# Fitting an antibody Fv to CutA

The binder covered a mixed surface on the cation tolerance protein CutA from Thalassospira: two helices bearing nonpolar and charged side chains, neighbouring loops, and strands with exposed aromatic rings. Nothing was tested in an assay, so all structures and effects on binding are a model's predictions.

Target: MVMAYVTVPDMDCARKIARSALGARLAACANILPSMTSVYEWNGEVEEASETVLLLKTEKQIFSKLQAHVLDIHPYDTPCVLEVPLGRINDGYAAWLHQQVS

Starting Fv: VH: EVQLVQSGAEVKKPGASVKVSCKASGYNFLLYKLHWVRQAPGQGLEWIGYIAPSNGRATYARKFQGRVTMTADTSTSTVYMELSSLRSEDTAVYYCARRAGRRSFHDKYWGQGTLVTVSS VL: DVQVTQSPSSLSASVGDRVTITCRSSQSVFISDGKYVLSWYLHKPGKAPQLLIYEASKRASGVPDRFSGSGSGTDFTLTISSLQPEDFATYYCQQVDFTIITFGQGTKVEIK

Here is the predicted structure of the unmutated complex.
């Protein structure tokens, strides 16, 4: 099992991407963390932005399709869509997750 | 300074293909999608699609799916838009465009335009 | 698919006139960071389109304050408070739904 770590501009964007990924059965669920501060250099200048974190839970073998799907609909020109590998997971949740993306 | 420089005007026959280029400079080519927009005589602006140079993936407007292909050459910082099965109504000025910044949804930088004429 | 309709399609006006152009989307316009993702462009023959307004109401850099934008939901307005000679052009609203861009059909502003 893996999580996709996705940064997005706001809650509305996070919800739209989450619903699209779930509707395509590429993720079992989404967790949305409504606020964080991004600090980064962009085109030679350091920028700060208030952004939203979207976490999408899926299976490792699905991640490449999920990533491609999110990249196709993400509003940024250079989106962040990272794989976060996960270790142990309780059996009932793992079974449920598998069913959602089968 | 951000610049988008397009290839020169083209004249084509119906049924042919045309390939228009847009060479980018003044910024990191991999950070921004490049959009293509056209205007036919007497018509409004029409979005064709975009390409993401970082991974070569493109998205096309429904009207153009099956007839348009976009590619990117990262070694020359150039994108290409190829439109096939040309018809007289494809006569237009074609523009490439880039968004203003990372979190922007509006196009600030535009190429100079490429006139494509389709005539029998 | 989203439909975007501008009104009027064309108008004739004199220098100094107040001009109002409307834009209606078939769906509620996408909101990002509390701002409507709706833009206005000016286009003259032989030139690339020029950004005037973004986020429904923000003027782009270097755009005179005679240009203003307003609206919400599905209905948006571009206003030119006192038309200048350089303002005779075609104006387009642009709506973005994530990655999909839709332009209005345009409003041609002609000299009377």
């Amino acid at each position: 099992m893996v999580m996709a770590y996705v940064t997005v501009p706001d809650m509305d964007c996070a919800r739209k991407i989450a619903r699209s990924a779930l509707g395509a059965r590429l993720a079992a669920c989404a967790n949305i963390l409504p606020s964080m501060t991004s600090v980064y250099e962009w085109n030679g200048e350091v920028e700060e932005a208030s952004e939203t974190v979207l976490l999408l839970k899926t299976e490792k073998q699905i991640f490449s399709k999920l990533q491609a799907h999110v990249l196709d609909i993400h509003p940024y020109d250079t989106p962040c869509v990272l794989e976060v590998p996960l270790g142990r997971i309780n059996d009932g949740y793992a079974a449920w997750l598998h069913q959602q993306v089968s | 300074e951000v610049q988008l420089v397009q290839s020169g005007a083209e004249v084509k026959k119906p049924g042919a293909s045309v390939k228009v280029s847009c060479k980018a400079s003044g910024y990191n080519f991999l950070l921004y999608k490049l959009h293509w927009v056209r205007q036919a005589p007497g018509q409004g602006l029409e979005w064709i699609g975009y390409i993401a140079p970082s991974n070569g993936r493109a998205t096309y407007a429904r009207k153009f799916q099956g007839r348009v292909t976009m590619t990117a050459d990262t070694s020359t910082s150039t994108v290409y838009m190829e439109l096939s099965s040309l018809r007289s109504e494809d006569t237009a000025v074609y523009y490439c465009a880039r968004r203003a910044g990372r979190r922007s949804f509006h196009d600030k930088y535009w190429g100079q335009g490429t006139l494509v004429t389709v005539s029998s | 698919d989203v439909q975007v309709t501008q009104s009027p399609s064309s108008l004739s006006a004199s220098v100094g006139d107040r001009v109002t152009i409307t834009c209606r989307s078939s769906q509620s316009v996408f909101i990002s960071d509390g701002k409507y993702v709706l833009s206005w462009y000016l286009h003259k023959p032989g030139k690339a389109p020029q950004l005037l307004i973004y986020e429904a109401s923000k003027r782009a850099s270097g755009v005179p304050d005679r240009f203003s934008g307003s609206g919400s939901g599905t209905d948006f307005t571009l206003t030119i408070s006192s038309l200048q000679p350089e303002d005779f052009a075609t104006y387009y609203c642009q709506q973005v739904d994530f990655t999909i861009i839709t332009f209005g059909q345009g409003t041609k502003v002609e000299i009377k």

Numbering is sequential along each chain, and binder residues are marked VH or VL. At the start, VH lay mainly against target Y40, W42 and the loop from P75 to T78, while VL covered target D10, C13, K16, I17 and I73. Each round made swaps in the working design, the best so far, and was compared with it.

## Round 1: VH Y32D and VH R102K

Together, VH Y32D in CDR-H1 and VH R102K in CDR-H3 were expected to reduce affinity sharply, and were dropped. Both original residues had touched target W42, and the arginine had also formed a salt bridge with target E51. The variant could not be placed reliably, so its contacts were unknown.

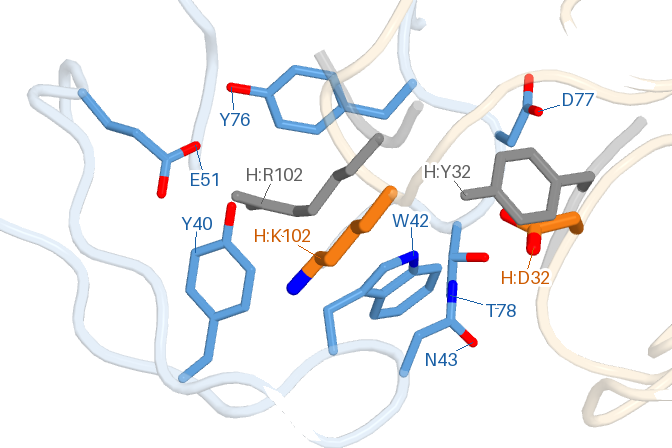
VH Y32D and VH R102K, with old side chains gray, new ones orange, and target residues including Y40, W42, E51 and D77 blue. Here and below, any dashes link polar atoms that lie close in one sampled model; the description keeps to bonds found in a majority of the models.

## Round 2: VH R102I and VL F98L

VH R102I in CDR-H3 and VL F98L in CDR-L3 were expected to enhance affinity greatly, and both entered the working design. The isoleucine gave up arginine's bonds to target Y40 and E51, but lay against W42, D77 and T78 and made a backbone-to-backbone hydrogen bond with D77. The leucine kept target C13 and K16 while losing I17 and I73. A closer fit to the target loop may explain the gain, though neither swap was tested alone.

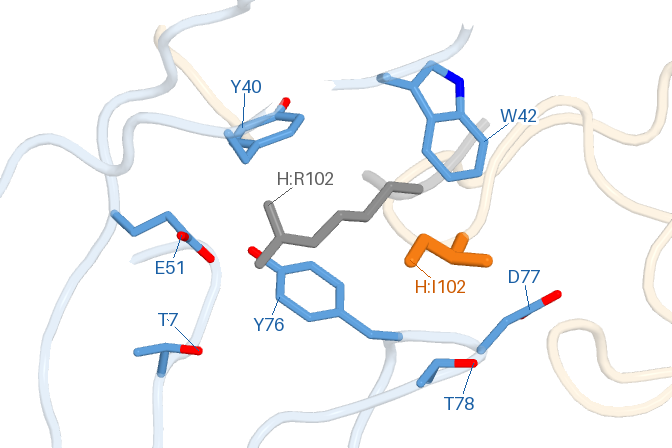
VH R102I beside target Y40, W42, D77 and T78.

## Round 3: VH L34M and VL D33N

VH L34M in CDR-H1 and VL D33N in CDR-L1 were expected to leave affinity about unchanged, and were not kept. Neither residue at VH 34 held a steady target contact. At VL 33, asparagine preserved the aspartate's contact with target A49 and hydrogen bond to the S50 backbone, suggesting the charge was dispensable.

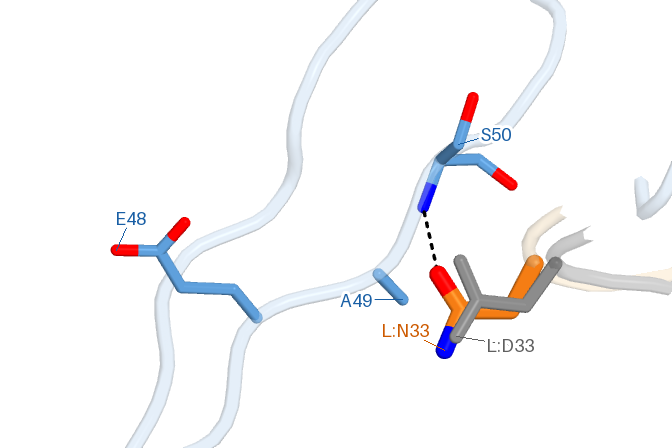
VL D33N beside target E48, A49 and S50.

## Round 4: VH N55R

In CDR-H2, VH N55R was expected to help, and it was carried forward. Asparagine had only grazed target L71, whereas arginine rested against it and formed a salt bridge with target D72. Its length and positive charge probably suited this acidic stretch of helix.

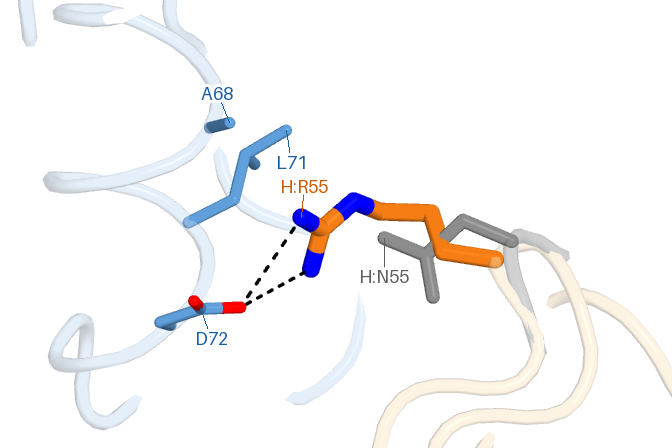
VH N55R near target A68, L71 and D72.

## Round 5: VH F105Y and VL L98N

Pairing VH F105Y in CDR-H3 with VL L98N was expected to hurt badly, so neither stayed. The tyrosine kept target P75 but lost Y76. The asparagine traded packing against target C13 and K16 for a hydrogen bond to the I73 backbone. Lost nonpolar contact at either site could have been responsible.

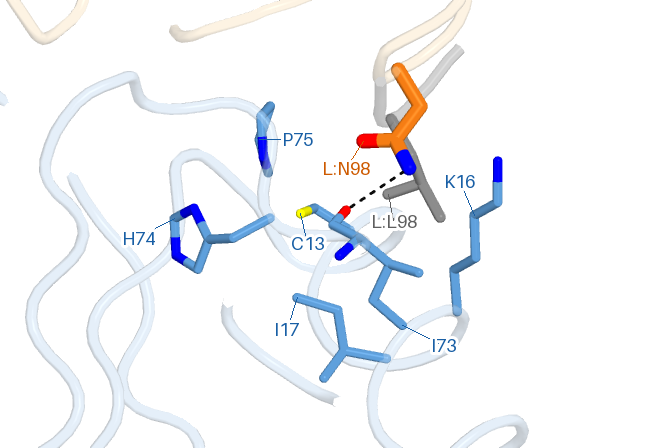
VL L98N among target C13, K16, I17 and I73.

## Round 6: VL T99W

The CDR-L3 swap VL T99W was expected to reduce affinity greatly and was discarded. Tryptophan touched target I73 just as threonine had, and VL L98 even gained target I17. These contacts did not explain the loss.

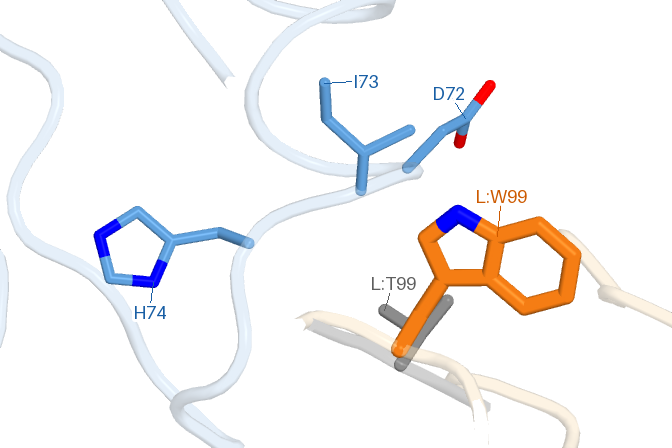
VL T99W beside target D72, I73 and H74.

## Round 7: VH L31D and VH R103G

VH L31D in CDR-H1 with VH R103G in CDR-H3 was expected to hurt severely, and the working design stood. In that design, the leucine's backbone bonded to target T78, while the arginine lay against target Y40 and Y76 and paired with E51. No trustworthy pose emerged for the variant, and the two effects could not be separated.

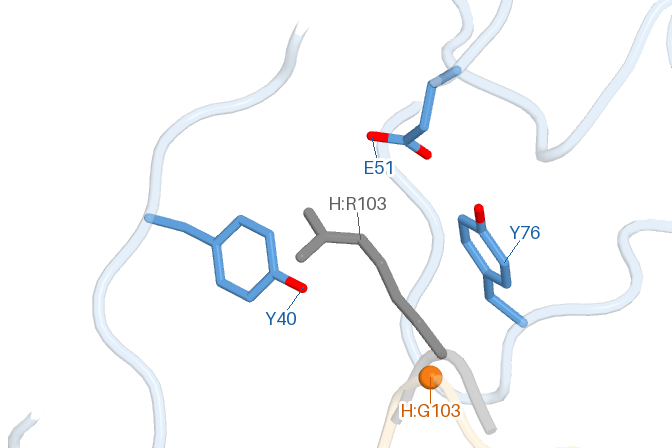
VH R103G with target Y40, E51 and Y76.

## Round 8: VH R103A

On its own, VH R103A was expected to reduce affinity and was set aside. Alanine still touched target Y76 but lost Y40 and the E51 salt bridge. A new backbone hydrogen bond between VH I102 and target T78 apparently did not compensate.

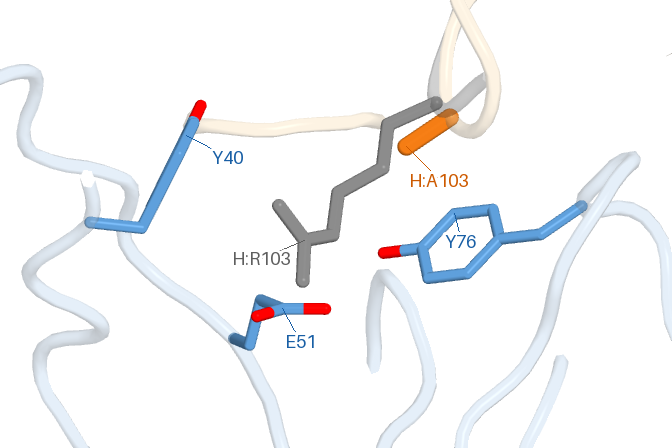
VH R103A near target Y40, E51 and Y76.

## Round 9: VL T99G

VL T99G was expected to hurt greatly, so threonine remained. Glycine lost the packing against target I73 and only brushed P75, and several CDR-L1 contacts disappeared. Together with the tryptophan result, this suggested a site suited to a modest side chain.

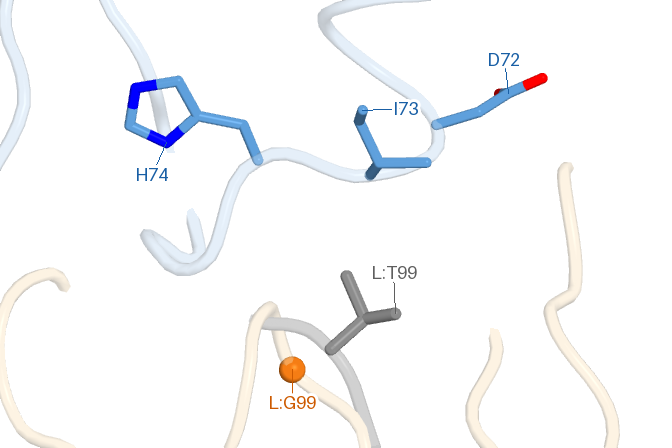
VL T99G near target D72, I73 and H74.

## Round 10: VH L31F and VH R99F

Combining VH L31F with VH R99F in CDR-H3 was expected to reduce affinity steeply, and both were dropped. The leucine had bonded to target T78 through its backbone. The arginine had made a hydrogen bond to the target P75 backbone and a salt bridge with D77, which a phenylalanine side chain cannot reproduce. Without a dependable pose, that explanation remained tentative.

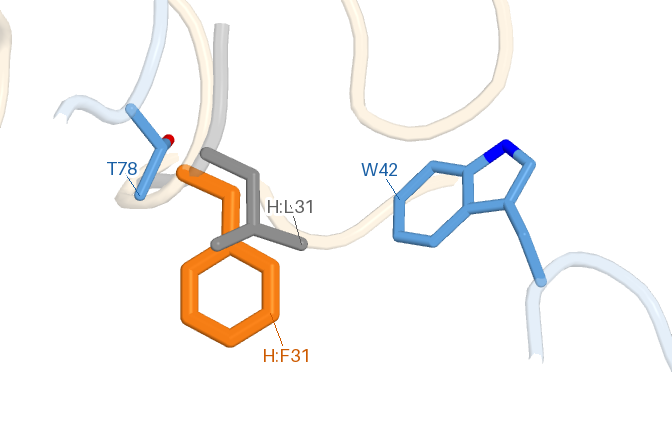
VH L31F near target W42 and T78, with the variant laid onto the earlier design's pose.

## Round 11: VL F30K

In CDR-L1, VL F30K was expected to make little difference and was not adopted. Phenylalanine had covered target P9, D10 and C13, while lysine scarcely reached D10. VH F105, VL I31 and VL S32 all picked up contacts with target P9, perhaps offsetting the loss.

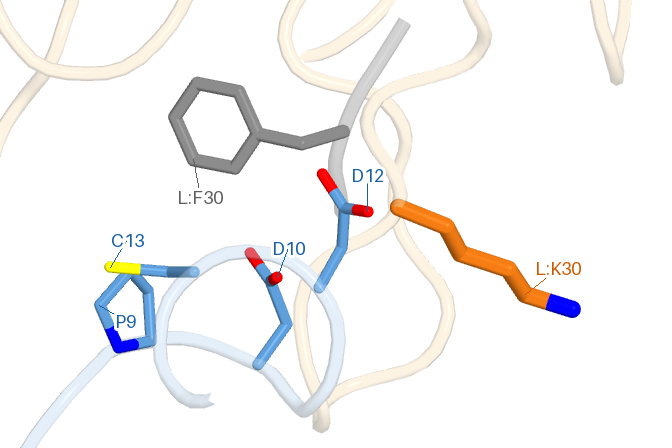
VL F30K beside target P9, D10, D12 and C13.

## Round 12: VH R103I

VH R103I was expected to hurt, so arginine stayed. Like alanine, isoleucine retained target Y76 but lost Y40 and E51. Nonpolar bulk seemed a poor substitute for arginine's reach and charge.

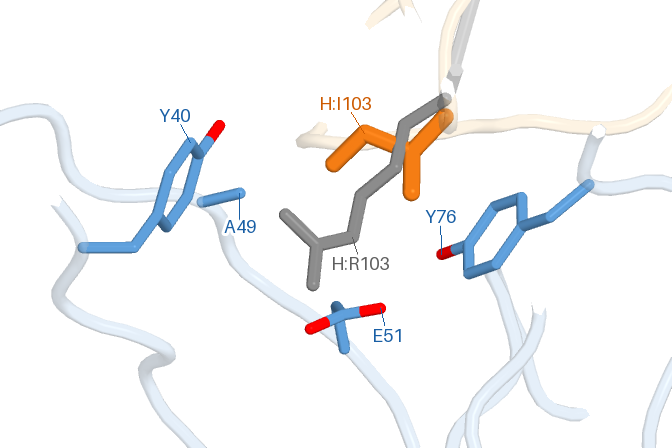
VH R103I among target Y40, A49, E51 and Y76.

## Round 13: VH R57K and VL F30Y

VH R57K in CDR-H2 and VL F30Y were jointly expected to reduce affinity, and neither was kept. Lysine preserved the salt bridge to target D72, while tyrosine lost P9 and C13 and only skimmed D10. Similar losses at VL 30 had been tolerated in round 11, so the cause was unclear.

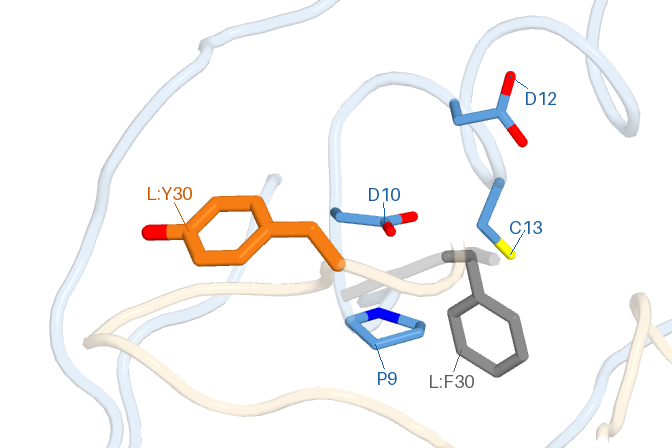
VL F30Y near target P9, D10, D12 and C13.

## Round 14: VH L31T

The single swap VH L31T was expected to hurt and was discarded. The backbone hydrogen bond to target T78 survived, although VL L98 lost target C13. Local contacts did not explain the preference for leucine.

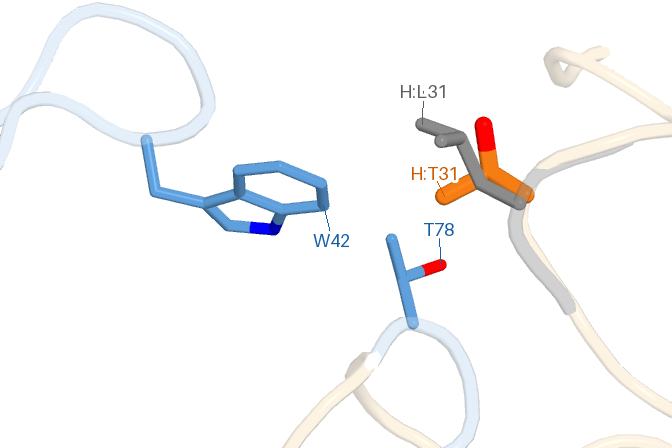
VH L31T beside target W42 and T78.

## Round 15: VH Y32F and VH R99Y

VH Y32F with VH R99Y was expected to reduce affinity, leaving the working design as it was. Phenylalanine made fuller contact with target W42 and D77. The new tyrosine, however, lost arginine's bonds to target P75 and D77, and VH I102 lost its backbone bond to that aspartate. These polar losses may have outweighed the added packing.

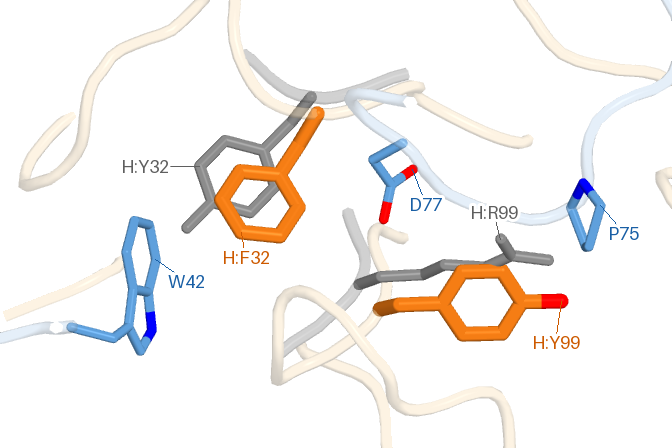
VH Y32F and VH R99Y with target W42, P75 and D77.

## Round 16: VL L98K

VL L98K was expected to hurt severely and was not retained. Lysine kept target C13 and K16 and added a salt bridge with D12, while some CDR-L1 contacts were lost. Placing a positive charge on a largely nonpolar patch beside target K16 probably cost more than the bridge returned.

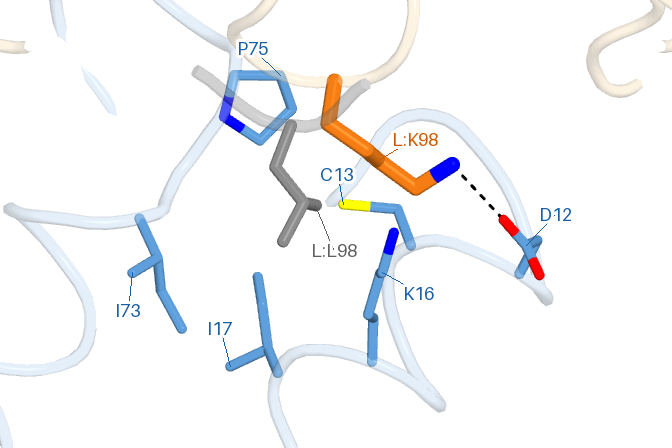
VL L98K among target D12, C13, K16 and I17.

## Round 17: VH D107F and VL L98M

VH D107F in CDR-H3 and VL L98M were expected to enhance affinity, and both joined the working design. Methionine kept target C13 and K16 and also reached I17, plausibly because its flexible nonpolar chain fitted the helix. VH 107 had no steady target contact before or after, but an indirect contribution could not be excluded.

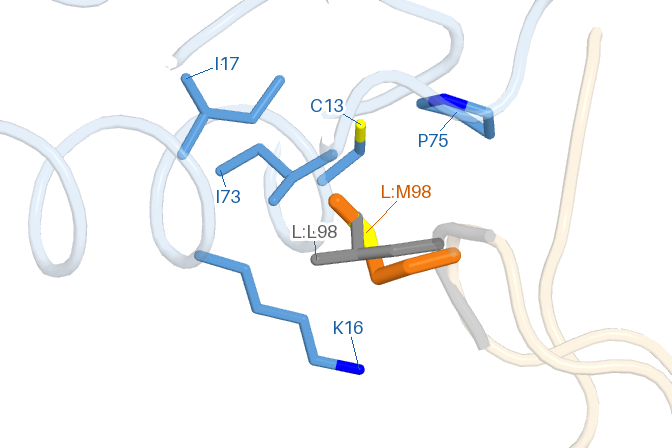
VL L98M among target C13, K16, I17 and I73.

## Round 18: VH R103F and VL M98Q

Together, VH R103F and VL M98Q were expected to hurt, and both were dropped. Phenylalanine held target Y76 but lost Y40 and E51. Glutamine kept target K16 but exchanged C13 and I17 for a hydrogen bond to the I73 backbone. Both changes echoed earlier losses, though their shares were unknown.

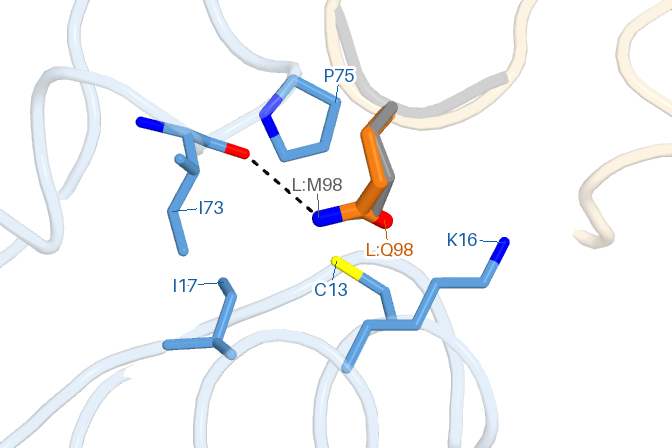
VL M98Q beside target C13, K16, I17 and I73.

## What the predictions favored

The best design came from round 17 and carried VH N55R, VH R102I, VH D107F and VL F98M relative to the start. Together, these swaps were expected to enhance affinity greatly.

Final Fv: VH: EVQLVQSGAEVKKPGASVKVSCKASGYNFLLYKLHWVRQAPGQGLEWIGYIAPSRGRATYARKFQGRVTMTADTSTSTVYMELSSLRSEDTAVYYCARRAGIRSFHFKYWGQGTLVTVSS VL: DVQVTQSPSSLSASVGDRVTITCRSSQSVFISDGKYVLSWYLHKPGKAPQLLIYEASKRASGVPDRFSGSGSGTDFTLTISSLQPEDFATYYCQQVDMTIITFGQGTKVEIK

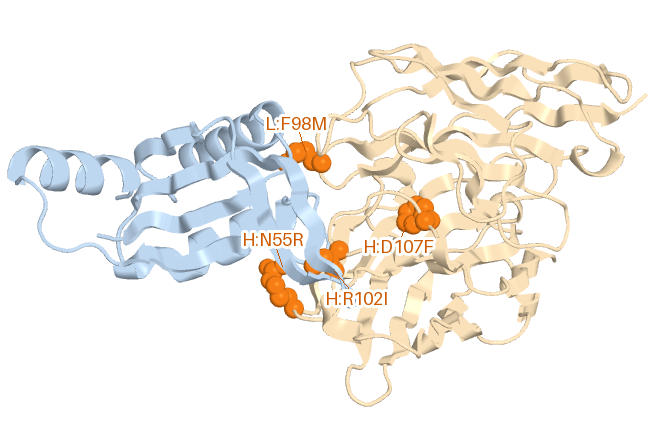
The final complex, with the target pale blue, the binder pale orange, and side chains that differ from the start as orange spheres.

The predictions favored arginines facing the target's acidic residues: VH R55 and VH R57 at D72, VH R99 at D77, and VH R103 at E51. Single swaps supported this at VH 55 and VH 103, whereas the other two positions changed only in pairs.

Among these charges, the best design placed nonpolar side chains: VH I102 against target W42 and T78, VH F105 against target P75 and Y76, and VL M98 against target C13, K16 and I17. The model also preferred threonine at VL 99, beside target I73, and leucine at VH 31. VL 30 tolerated lysine, and VL 33 appeared to accept asparagine.

The predictions argued against replacing the salt-bridging arginines, putting polar or charged residues at VL 98, and making VL 99 very large or very small. An added salt bridge seemed useful only where its surroundings also suited the charge.